# An antibody Fv against a Eubacteriales glycosyltransferase

A leucine stands out among the acidic residues of one helix in the target, a glycosyltransferase from Eubacteriales (the sequence may be a single domain). An antibody Fv is modelled against this helix and the loop and strand that follow. Every structure and binding effect here is computed, and none has been measured.

Target: MNKEIAMIIDIPFNTPTNPFWPGFEHASEYDNSRKNSQTKKWIDYRIDIFMKYTALSLINQTNQNFKCVVRYTKETEDLILDALSKYKNIPNNIIFTSDGDKYIEDAITDYKYIYHIRIDSDNMFSKDFIENLYQ

Starting Fv: VH: DVKLQESGGGSVKLGGSLKLSCVVSGFTISDYWMSWVRQTPEKRLELVAVINDDGSETYYPDNVKGRFTISRDNAENTLYLQMSSLKSEDTALYYCARGLGLRFDLGYWGQGTSVTVSS VL: DIQLTQSPASLAVSLGQRATISCRASQSLNPTSSLLIHWYQHKPGQPPKLLIKYLSRLVSGVPARFSGSGSGTDFTLNIHPVEEEDTATYYCQHVQYFLATFGGGTKLEIK

Predicted complex (target, then binder):
Amino acid sequence: MNKEIAMIIDIPFNTPTNPFWPGFEHASEYDNSRKNSQTKKWIDYRIDIFMKYTALSLINQTNQNFKCVVRYTKETEDLILDALSKYKNIPNNIIFTSDGDKYIEDAITDYKYIYHIRIDSDNMFSKDFIENLYQ
Amino acid sequence: DVKLQESGGGSVKLGGSLKLSCVVSGFTISDYWMSWVRQTPEKRLELVAVINDDGSETYYPDNVKGRFTISRDNAENTLYLQMSSLKSEDTALYYCARGLGLRFDLGYWGQGTSVTVSS
Amino acid sequence: DIQLTQSPASLAVSLGQRATISCRASQSLNPTSSLLIHWYQHKPGQPPKLLIKYLSRLVSGVPARFSGSGSGTDFTLNIHPVEEEDTATYYCQHVQYFLATFGGGTKLEIK
Repeated sequence: MNKEIAMIIDIPFNTPTNPFWPGFEHASEYDNSRKNSQTKKWIDYRIDIFMKYTALSLINQTNQNFKCVVRYTKETEDLILDALSKYKNIPNNIIFTSDGDKYIEDAITDYKYIYHIRIDSDNMFSKDFIENLYQ
Repeated sequence: DVKLQESGGGSVKLGGSLKLSCVVSGFTISDYWMSWVRQTPEKRLELVAVINDDGSETYYPDNVKGRFTISRDNAENTLYLQMSSLKSEDTALYYCARGLGLRFDLGYWGQGTSVTVSS
Repeated sequence: DIQLTQSPASLAVSLGQRATISCRASQSLNPTSSLLIHWYQHKPGQPPKLLIKYLSRLVSGVPARFSGSGSGTDFTLNIHPVEEEDTATYYCQHVQYFLATFGGGTKLEIK
């Protein structure tokens, strides 16, 4: 039996916002702010911000029928997982992954309609945000 | 050439104290978090202390908290474990360890130093 | 707190066959937390050796006959084909709150 609506919240954490520039290892002109997003210091700080504000606002949604995918670069996986070791009880509907396309493909299987919303990792949402998307 | 060498183990009475040392070489200890892990006579592995790179943060499981103190001397490339109020369950082989990555993928271990707590 | 229960406590496997070692978490782990599983091999007289980190990534120098997988509550170390040098005790580890919890261990013997 097919499910009706797959609600996907897609959050780039430290992945490139314009990825066609870094397609080769010789793309040497990265902005310092992009290099910083691959460092332990930045990741530790930004994981704290995400968990304190964005994740909390998603945990407090009146409608929990959504999957949140937080995308990180494969090269920083050890740093991301290490930063997350501070936190207990990350809800099942919030997933950090280096392969967000595969996770989303699996999560939307057998759904009739797909809502795919891309948002930033430092946003906060009203408690009705998800509920209003269903209307 | 990463090497870790524990010392300071021995026999000690119930309620006694003992200080373990771990001298490291082949890496700059101030760049890494360090851990103490013990193996009990029942062959269980237990993490007993963790210290961050500059020594400002330490972590202990409940069964040793308040009795064990991890510390580091980065200038001497040495890690310490001060154990006090020792109990029979503290009898174990004590290892110092470092991760391959940052903290808990423990790829580098010493040979261990034995601690026996007897009545 | 997460408890890890390993099974079996010991097993004997014929040379060249498959050994399967189970690690069960006391609570279901979300897919991200499931990546915080490591596996160690421990032979008497030697320190523990890290085999697999972050669920399924082989440590450099570890033979490809070792593999790790799992999700939720159930995690598995597989050894295929088993060789005589694999006689050891194997431990799973989960990391949470800057601390680590080890399973009780599984002793593998080669017949």

Numbering runs sequentially along each chain. Antibody residues are marked VH or VL, and all others, including that leucine, Leu81, belong to the target. Each round edits the running best, initially the starting Fv.

## VL CDR3 and the end of the helix

What happens when VL Tyr97, in CDR3, changes to Arg? The edit is predicted to be harmless, and the running best stays as it is. Tyrosine lies against Lys86, Tyr87 and Lys88, whereas arginine touches only Lys88 among these, bringing like charges together. Both form a backbone hydrogen bond with Ser85, which may matter more than the side chain.

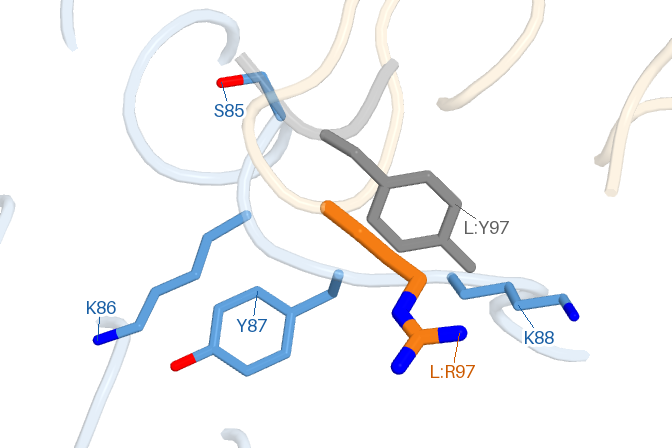
VL Tyr97 to Arg beside Ser85, Lys86, Tyr87 and Lys88, with the old side chain gray, the new one orange and target residues blue. Throughout, dashed lines are the polar contacts of just the one model drawn; the text goes by what most predictions agree on, which may be fewer bonds.

How does VL Arg57 to Lys, in CDR2, fare together with VL Phe98 to Tyr, in CDR3? Predicted affinity is higher, and the pair is carried forward. Lysine preserves the salt bridges to Glu77 and Asp78. Tyrosine still rests on Lys86 and adds a backbone hydrogen bond with Ser85, while VL Gln96 comes into contact with Lys88. Neither edit can be credited alone.

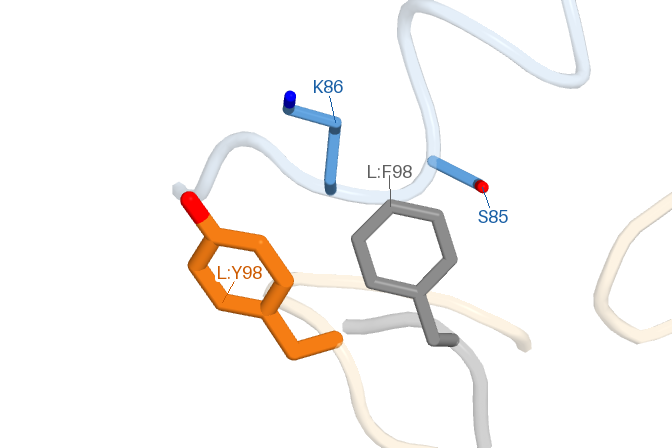
VL Phe98 to Tyr, with Ser85 and Lys86.

What about VL Gln96 to Tyr, in CDR3? This is predicted to impair binding and is dropped. Glutamine sits against Lys88, but tyrosine only grazes Lys88 and Ser85. The rigid ring probably cannot settle where the flexible side chain does.

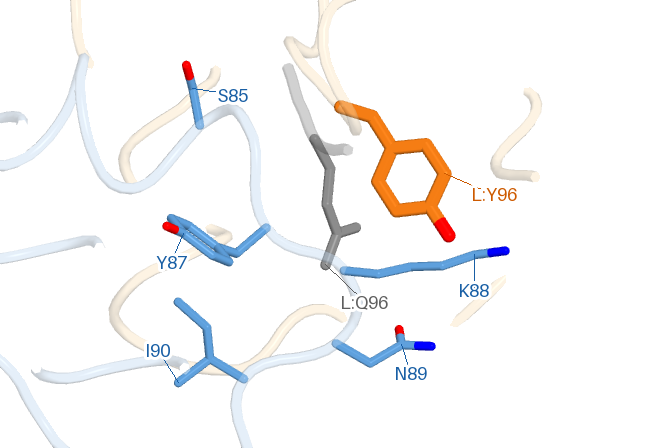
VL Gln96 to Tyr, with Ser85, Tyr87, Lys88, Asn89 and Ile90.

## VH CDR3 and the charged helices

What follows from changing VH Leu102, in CDR3, to Gly? The edit is predicted to be helpful and joins the running best. Leucine presses against Asp78 and Asp82, while glycine scarcely reaches Asp82. A greasy side chain may be a poor neighbor for carboxylates that prefer water, or glycine may let the loop bend more comfortably.

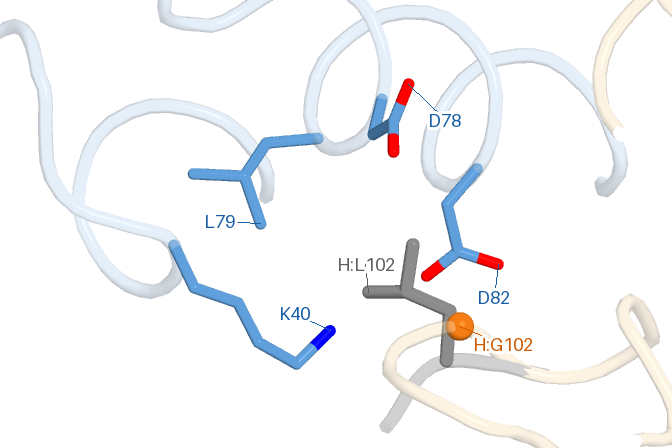
VH Leu102 to Gly, with Lys40, Asp78, Leu79 and Asp82.

And VH Gly102 to Lys, combined with VL Tyr98 to Gln? Predicted affinity is much lower, so neither is kept. The new lysine lies against Lys40, another positive residue, and the glutamine gives up the contacts with Ser85 and Lys86. VH Arg103 also shifts, losing a salt bridge it has by now formed with Asp44. Either edit could be responsible.

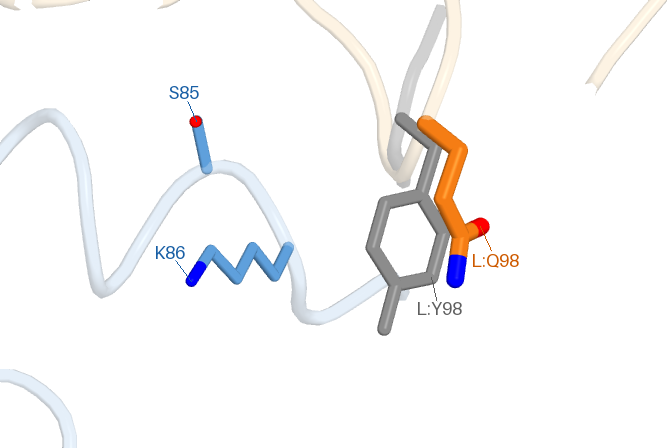
VL Tyr98 to Gln, with Ser85 and Lys86.

What if VH Arg103, in CDR3, changes to Gly while VL Lys57 returns to Arg? The pair is predicted to be very harmful and is discarded. Glycine retains a backbone hydrogen bond to Asp82 but cannot form the salt bridges to Asp44 and Asp82. VL Arg57 still pairs with Glu77 and Asp78, so the VH edit is the likelier cause, though this round does not isolate it.

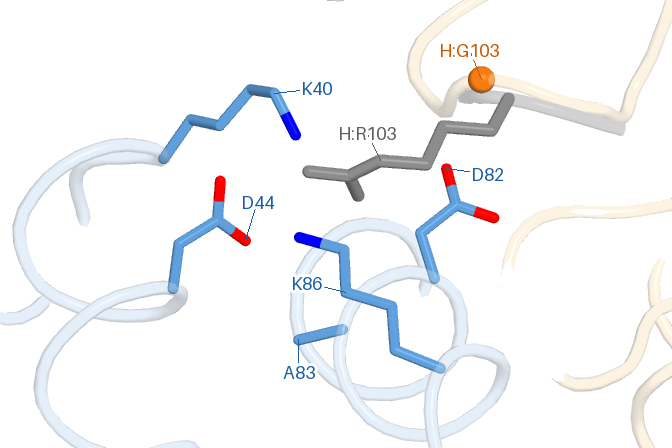
VH Arg103 to Gly, with Lys40, Asp44, Asp82, Ala83 and Lys86.

## VL CDR1 and Leu81

How does the design respond to VL Leu35 to Ile, in CDR1? The edit is predicted to impair binding greatly, and leucine stays. Both isomers touch Leu81, but elsewhere in the loop VL Asn30 loses its hydrogen bond to the Pro91 backbone, and VL Thr32 lets go of Phe96. Isoleucine branches closer to the backbone, which may distort the loop.

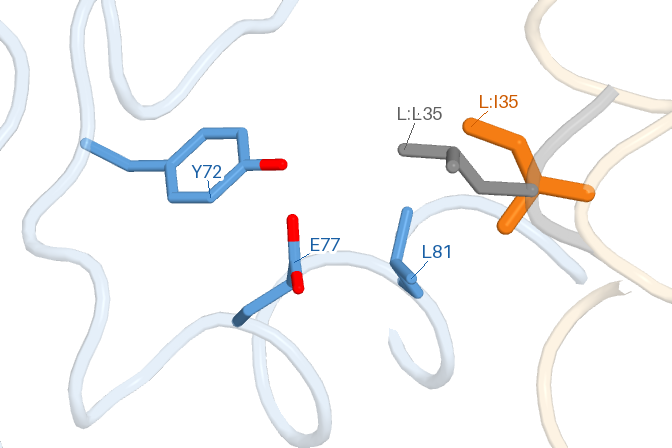
VL Leu35 to Ile, with Tyr72, Glu77 and Leu81.

## Around Ser85 and Lys86

What does VL Tyr98 to Thr do? Predicted affinity is about the same, and the running best keeps tyrosine. Threonine makes no lasting contact with the target, giving up Ser85 and Lys86, while VL Tyr97 gains contact with Tyr87. The ring at VL 98 seems dispensable, perhaps because its neighbor compensates.

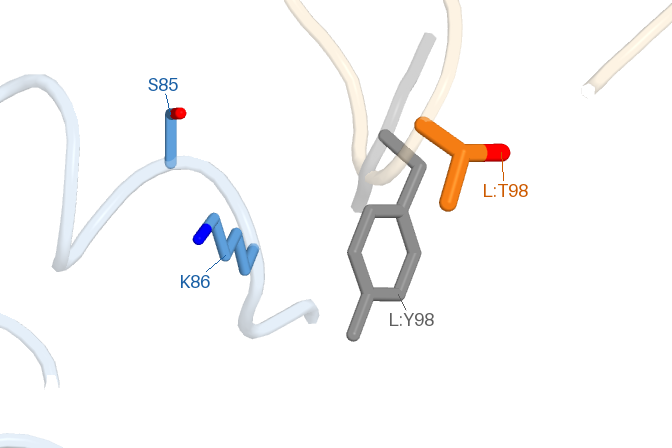
VL Tyr98 to Thr, with Ser85 and Lys86.

And VL Tyr98 to Asn? This is predicted to improve binding and enters the running best. Asparagine keeps tyrosine's contacts, and its short amide adds a hydrogen bond to the Lys86 backbone. VH Phe104 now meets Ser85, and the backbones of VL Ser28 and VL Asn30 bond to Asn89. The gain may therefore reflect better seating of several loops.

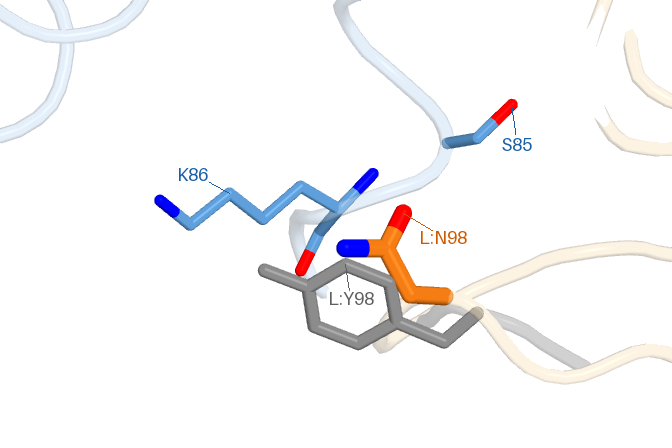
VL Tyr98 to Asn, with Ser85 and Lys86.

What comes of VL Tyr97 to Ser? It is predicted to be harmless but is not adopted. Serine loses the contact with Lys88, keeps the backbone hydrogen bond with Ser85 and adds another with Tyr87. VL Asn98 loses its bond to the Lys86 backbone, so the changes may roughly cancel.

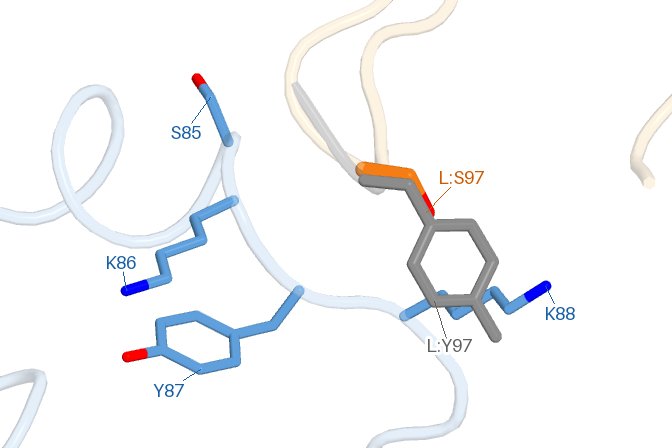
VL Tyr97 to Ser, with Ser85, Lys86, Tyr87 and Lys88.

How does VH Arg103 to Leu compare? Predicted affinity is far lower, and arginine remains. Leucine still touches Asp82 and bonds to it through the backbone, but the salt bridges to Asp44 and Asp82 vanish. VH Phe104 and VL Ser33 lose contacts too. Since this edit comes alone, it suggests that the arginine's charge and reach matter, despite the like charge of nearby Lys40.

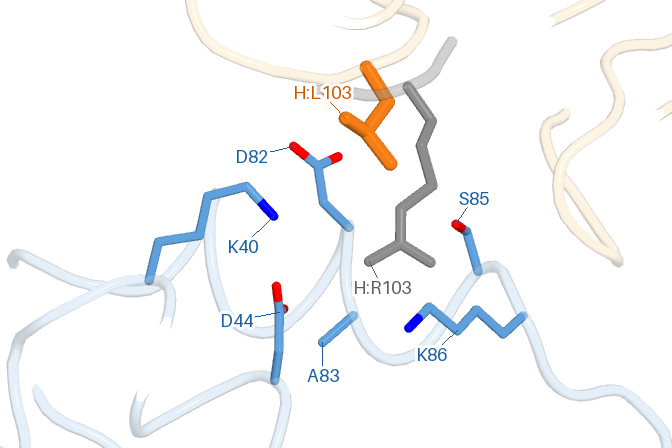
VH Arg103 to Leu, with Lys40, Asp44, Asp82, Ala83, Ser85 and Lys86.

What is the effect of VL Asn98 to Trp? Predicted affinity is essentially unchanged, so asparagine stays. Tryptophan lacks the hydrogen bond to the Lys86 backbone, but spreads across Ala83, Ser85 and Lys86 and keeps the backbone bond with Ser85. VL Tyr97 gains a backbone bond with Lys86. Broader contact plausibly makes up for the missing amide.

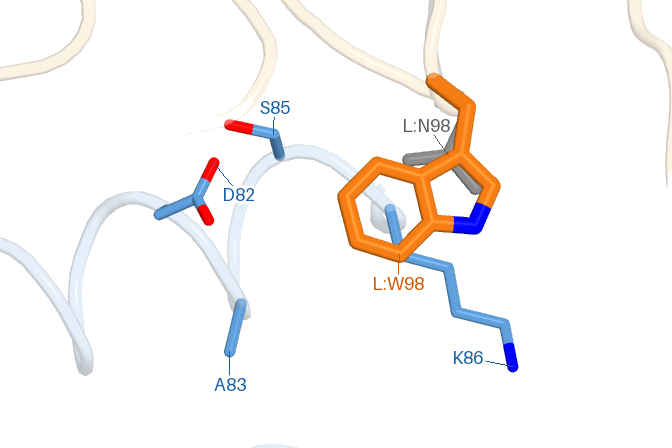
VL Asn98 to Trp, with Asp82, Ala83, Ser85 and Lys86.

What about VL Val95 to Glu with VL Tyr97 to Gln, both in CDR3? Together they are predicted to be very harmful and are set aside. Valine rests on Ser85; glutamate adds a hydrogen bond there but brings negative charge close to Asp82. Glutamine keeps the backbone bond with Ser85 and trades Lys88 for Lys86, while VH Arg103 loses Asp44. Given the tolerance seen at VL 97, repulsion by the glutamate is the likelier explanation, although it is not tested alone.

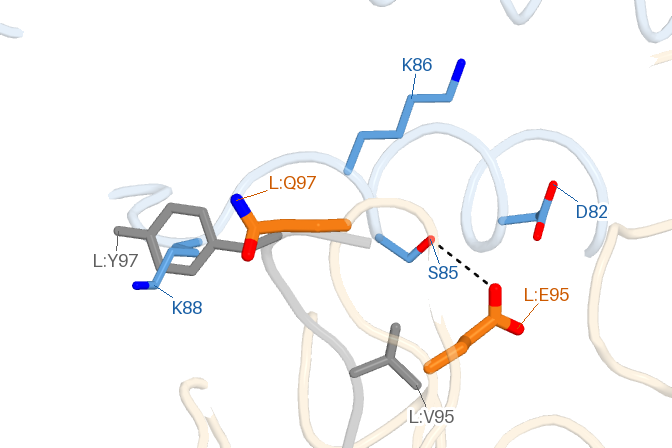
VL Val95 to Glu and VL Tyr97 to Gln, with Asp82, Ser85, Lys86 and Lys88.

Where does VL Asn98 to Phe, the starting residue, lead? It is predicted to impair binding sharply and is not kept. Phenylalanine touches Lys86 but loses the hydrogen bonds with Ser85 and Lys86, and VH Arg103 parts from Asp44. Bulk alone cannot explain this, since tryptophan is tolerated, and threonine lost the Ser85 bond without a predicted cost. The displaced arginine may be the difference.

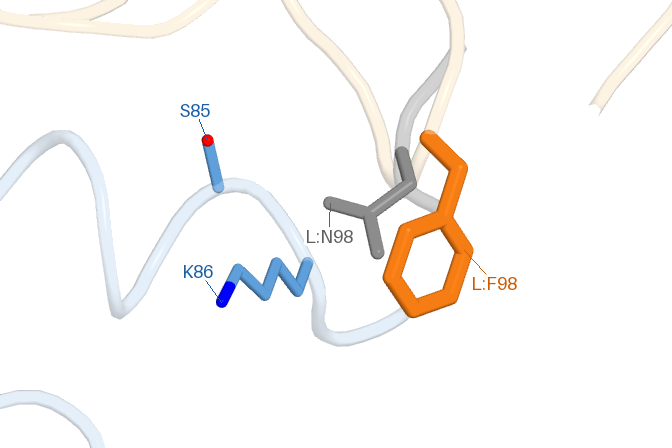
VL Asn98 to Phe, with Ser85 and Lys86.

And VL Tyr97 to Leu? The edit is predicted to be harmless, leaving the running best unchanged. Like tyrosine, leucine lies against Lys88 and forms the backbone hydrogen bond with Ser85. This position appears to work mainly through its backbone.

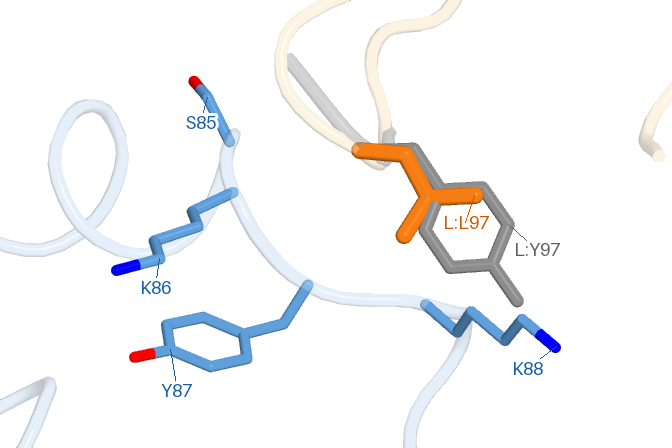
VL Tyr97 to Leu, with Ser85, Lys86, Tyr87 and Lys88.

## VL CDR2 and the helix face

What does VL Tyr54 to Phe, in CDR2, change? Predicted affinity stays about level, and tyrosine is retained. Either ring covers Asp78 and Leu81, so the hydroxyl seems to add little.

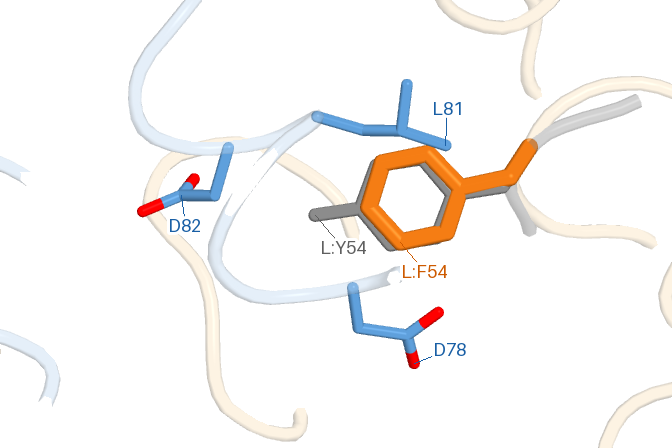
VL Tyr54 to Phe, with Asp78, Leu81 and Asp82.

## The whole interface

The overall best carries VH Leu102 to Gly, VL Arg57 to Lys and VL Phe98 to Asn, the last by way of tyrosine. Its predicted affinity is much higher than the starting Fv's, and its interface is modelled with confidence.

Final Fv: VH: DVKLQESGGGSVKLGGSLKLSCVVSGFTISDYWMSWVRQTPEKRLELVAVINDDGSETYYPDNVKGRFTISRDNAENTLYLQMSSLKSEDTALYYCARGLGGRFDLGYWGQGTSVTVSS VL: DIQLTQSPASLAVSLGQRATISCRASQSLNPTSSLLIHWYQHKPGQPPKLLIKYLSKLVSGVPARFSGSGSGTDFTLNIHPVEEEDTATYYCQHVQYNLATFGGGTKLEIK

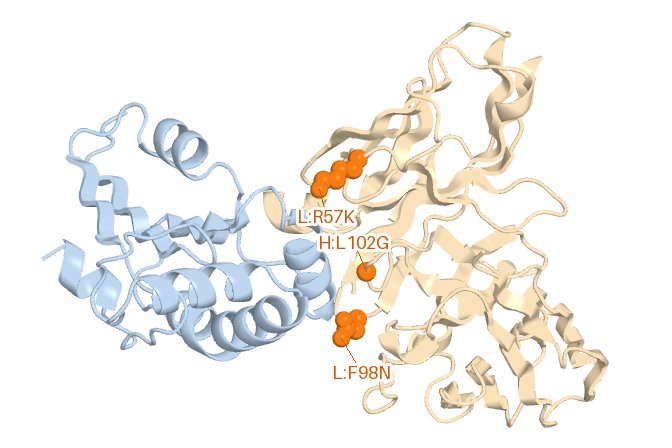
The final complex, with the target pale blue, the Fv pale orange and side chains that differ from the start as orange spheres.

The predictions favor positive charge facing the target's acids: arginine at VH 103 for Asp44 and Asp82, and lysines at VL 53 and VL 57 for Asp78, the latter also reaching Glu77. Glycine is preferred to leucine at VH 102. Leu81 is covered by VL Leu35, VL Leu36 and an aromatic ring at VL 54, while VL Asn30 and VL Thr32 hydrogen-bond to the target backbone between Ile90 and Phe96.

Near Ser85 and Lys86, the predictions favor asparagine or tryptophan at VL 98, and VL 97 accepts varied side chains. They argue against isoleucine at VL 35, tyrosine at VL 96, phenylalanine at VL 98 and removing the charge at VH 103. Less certainly, because these edits come with others, they also disfavor glutamate at VL 95, near Asp82, and lysine at VH 102, near Lys40.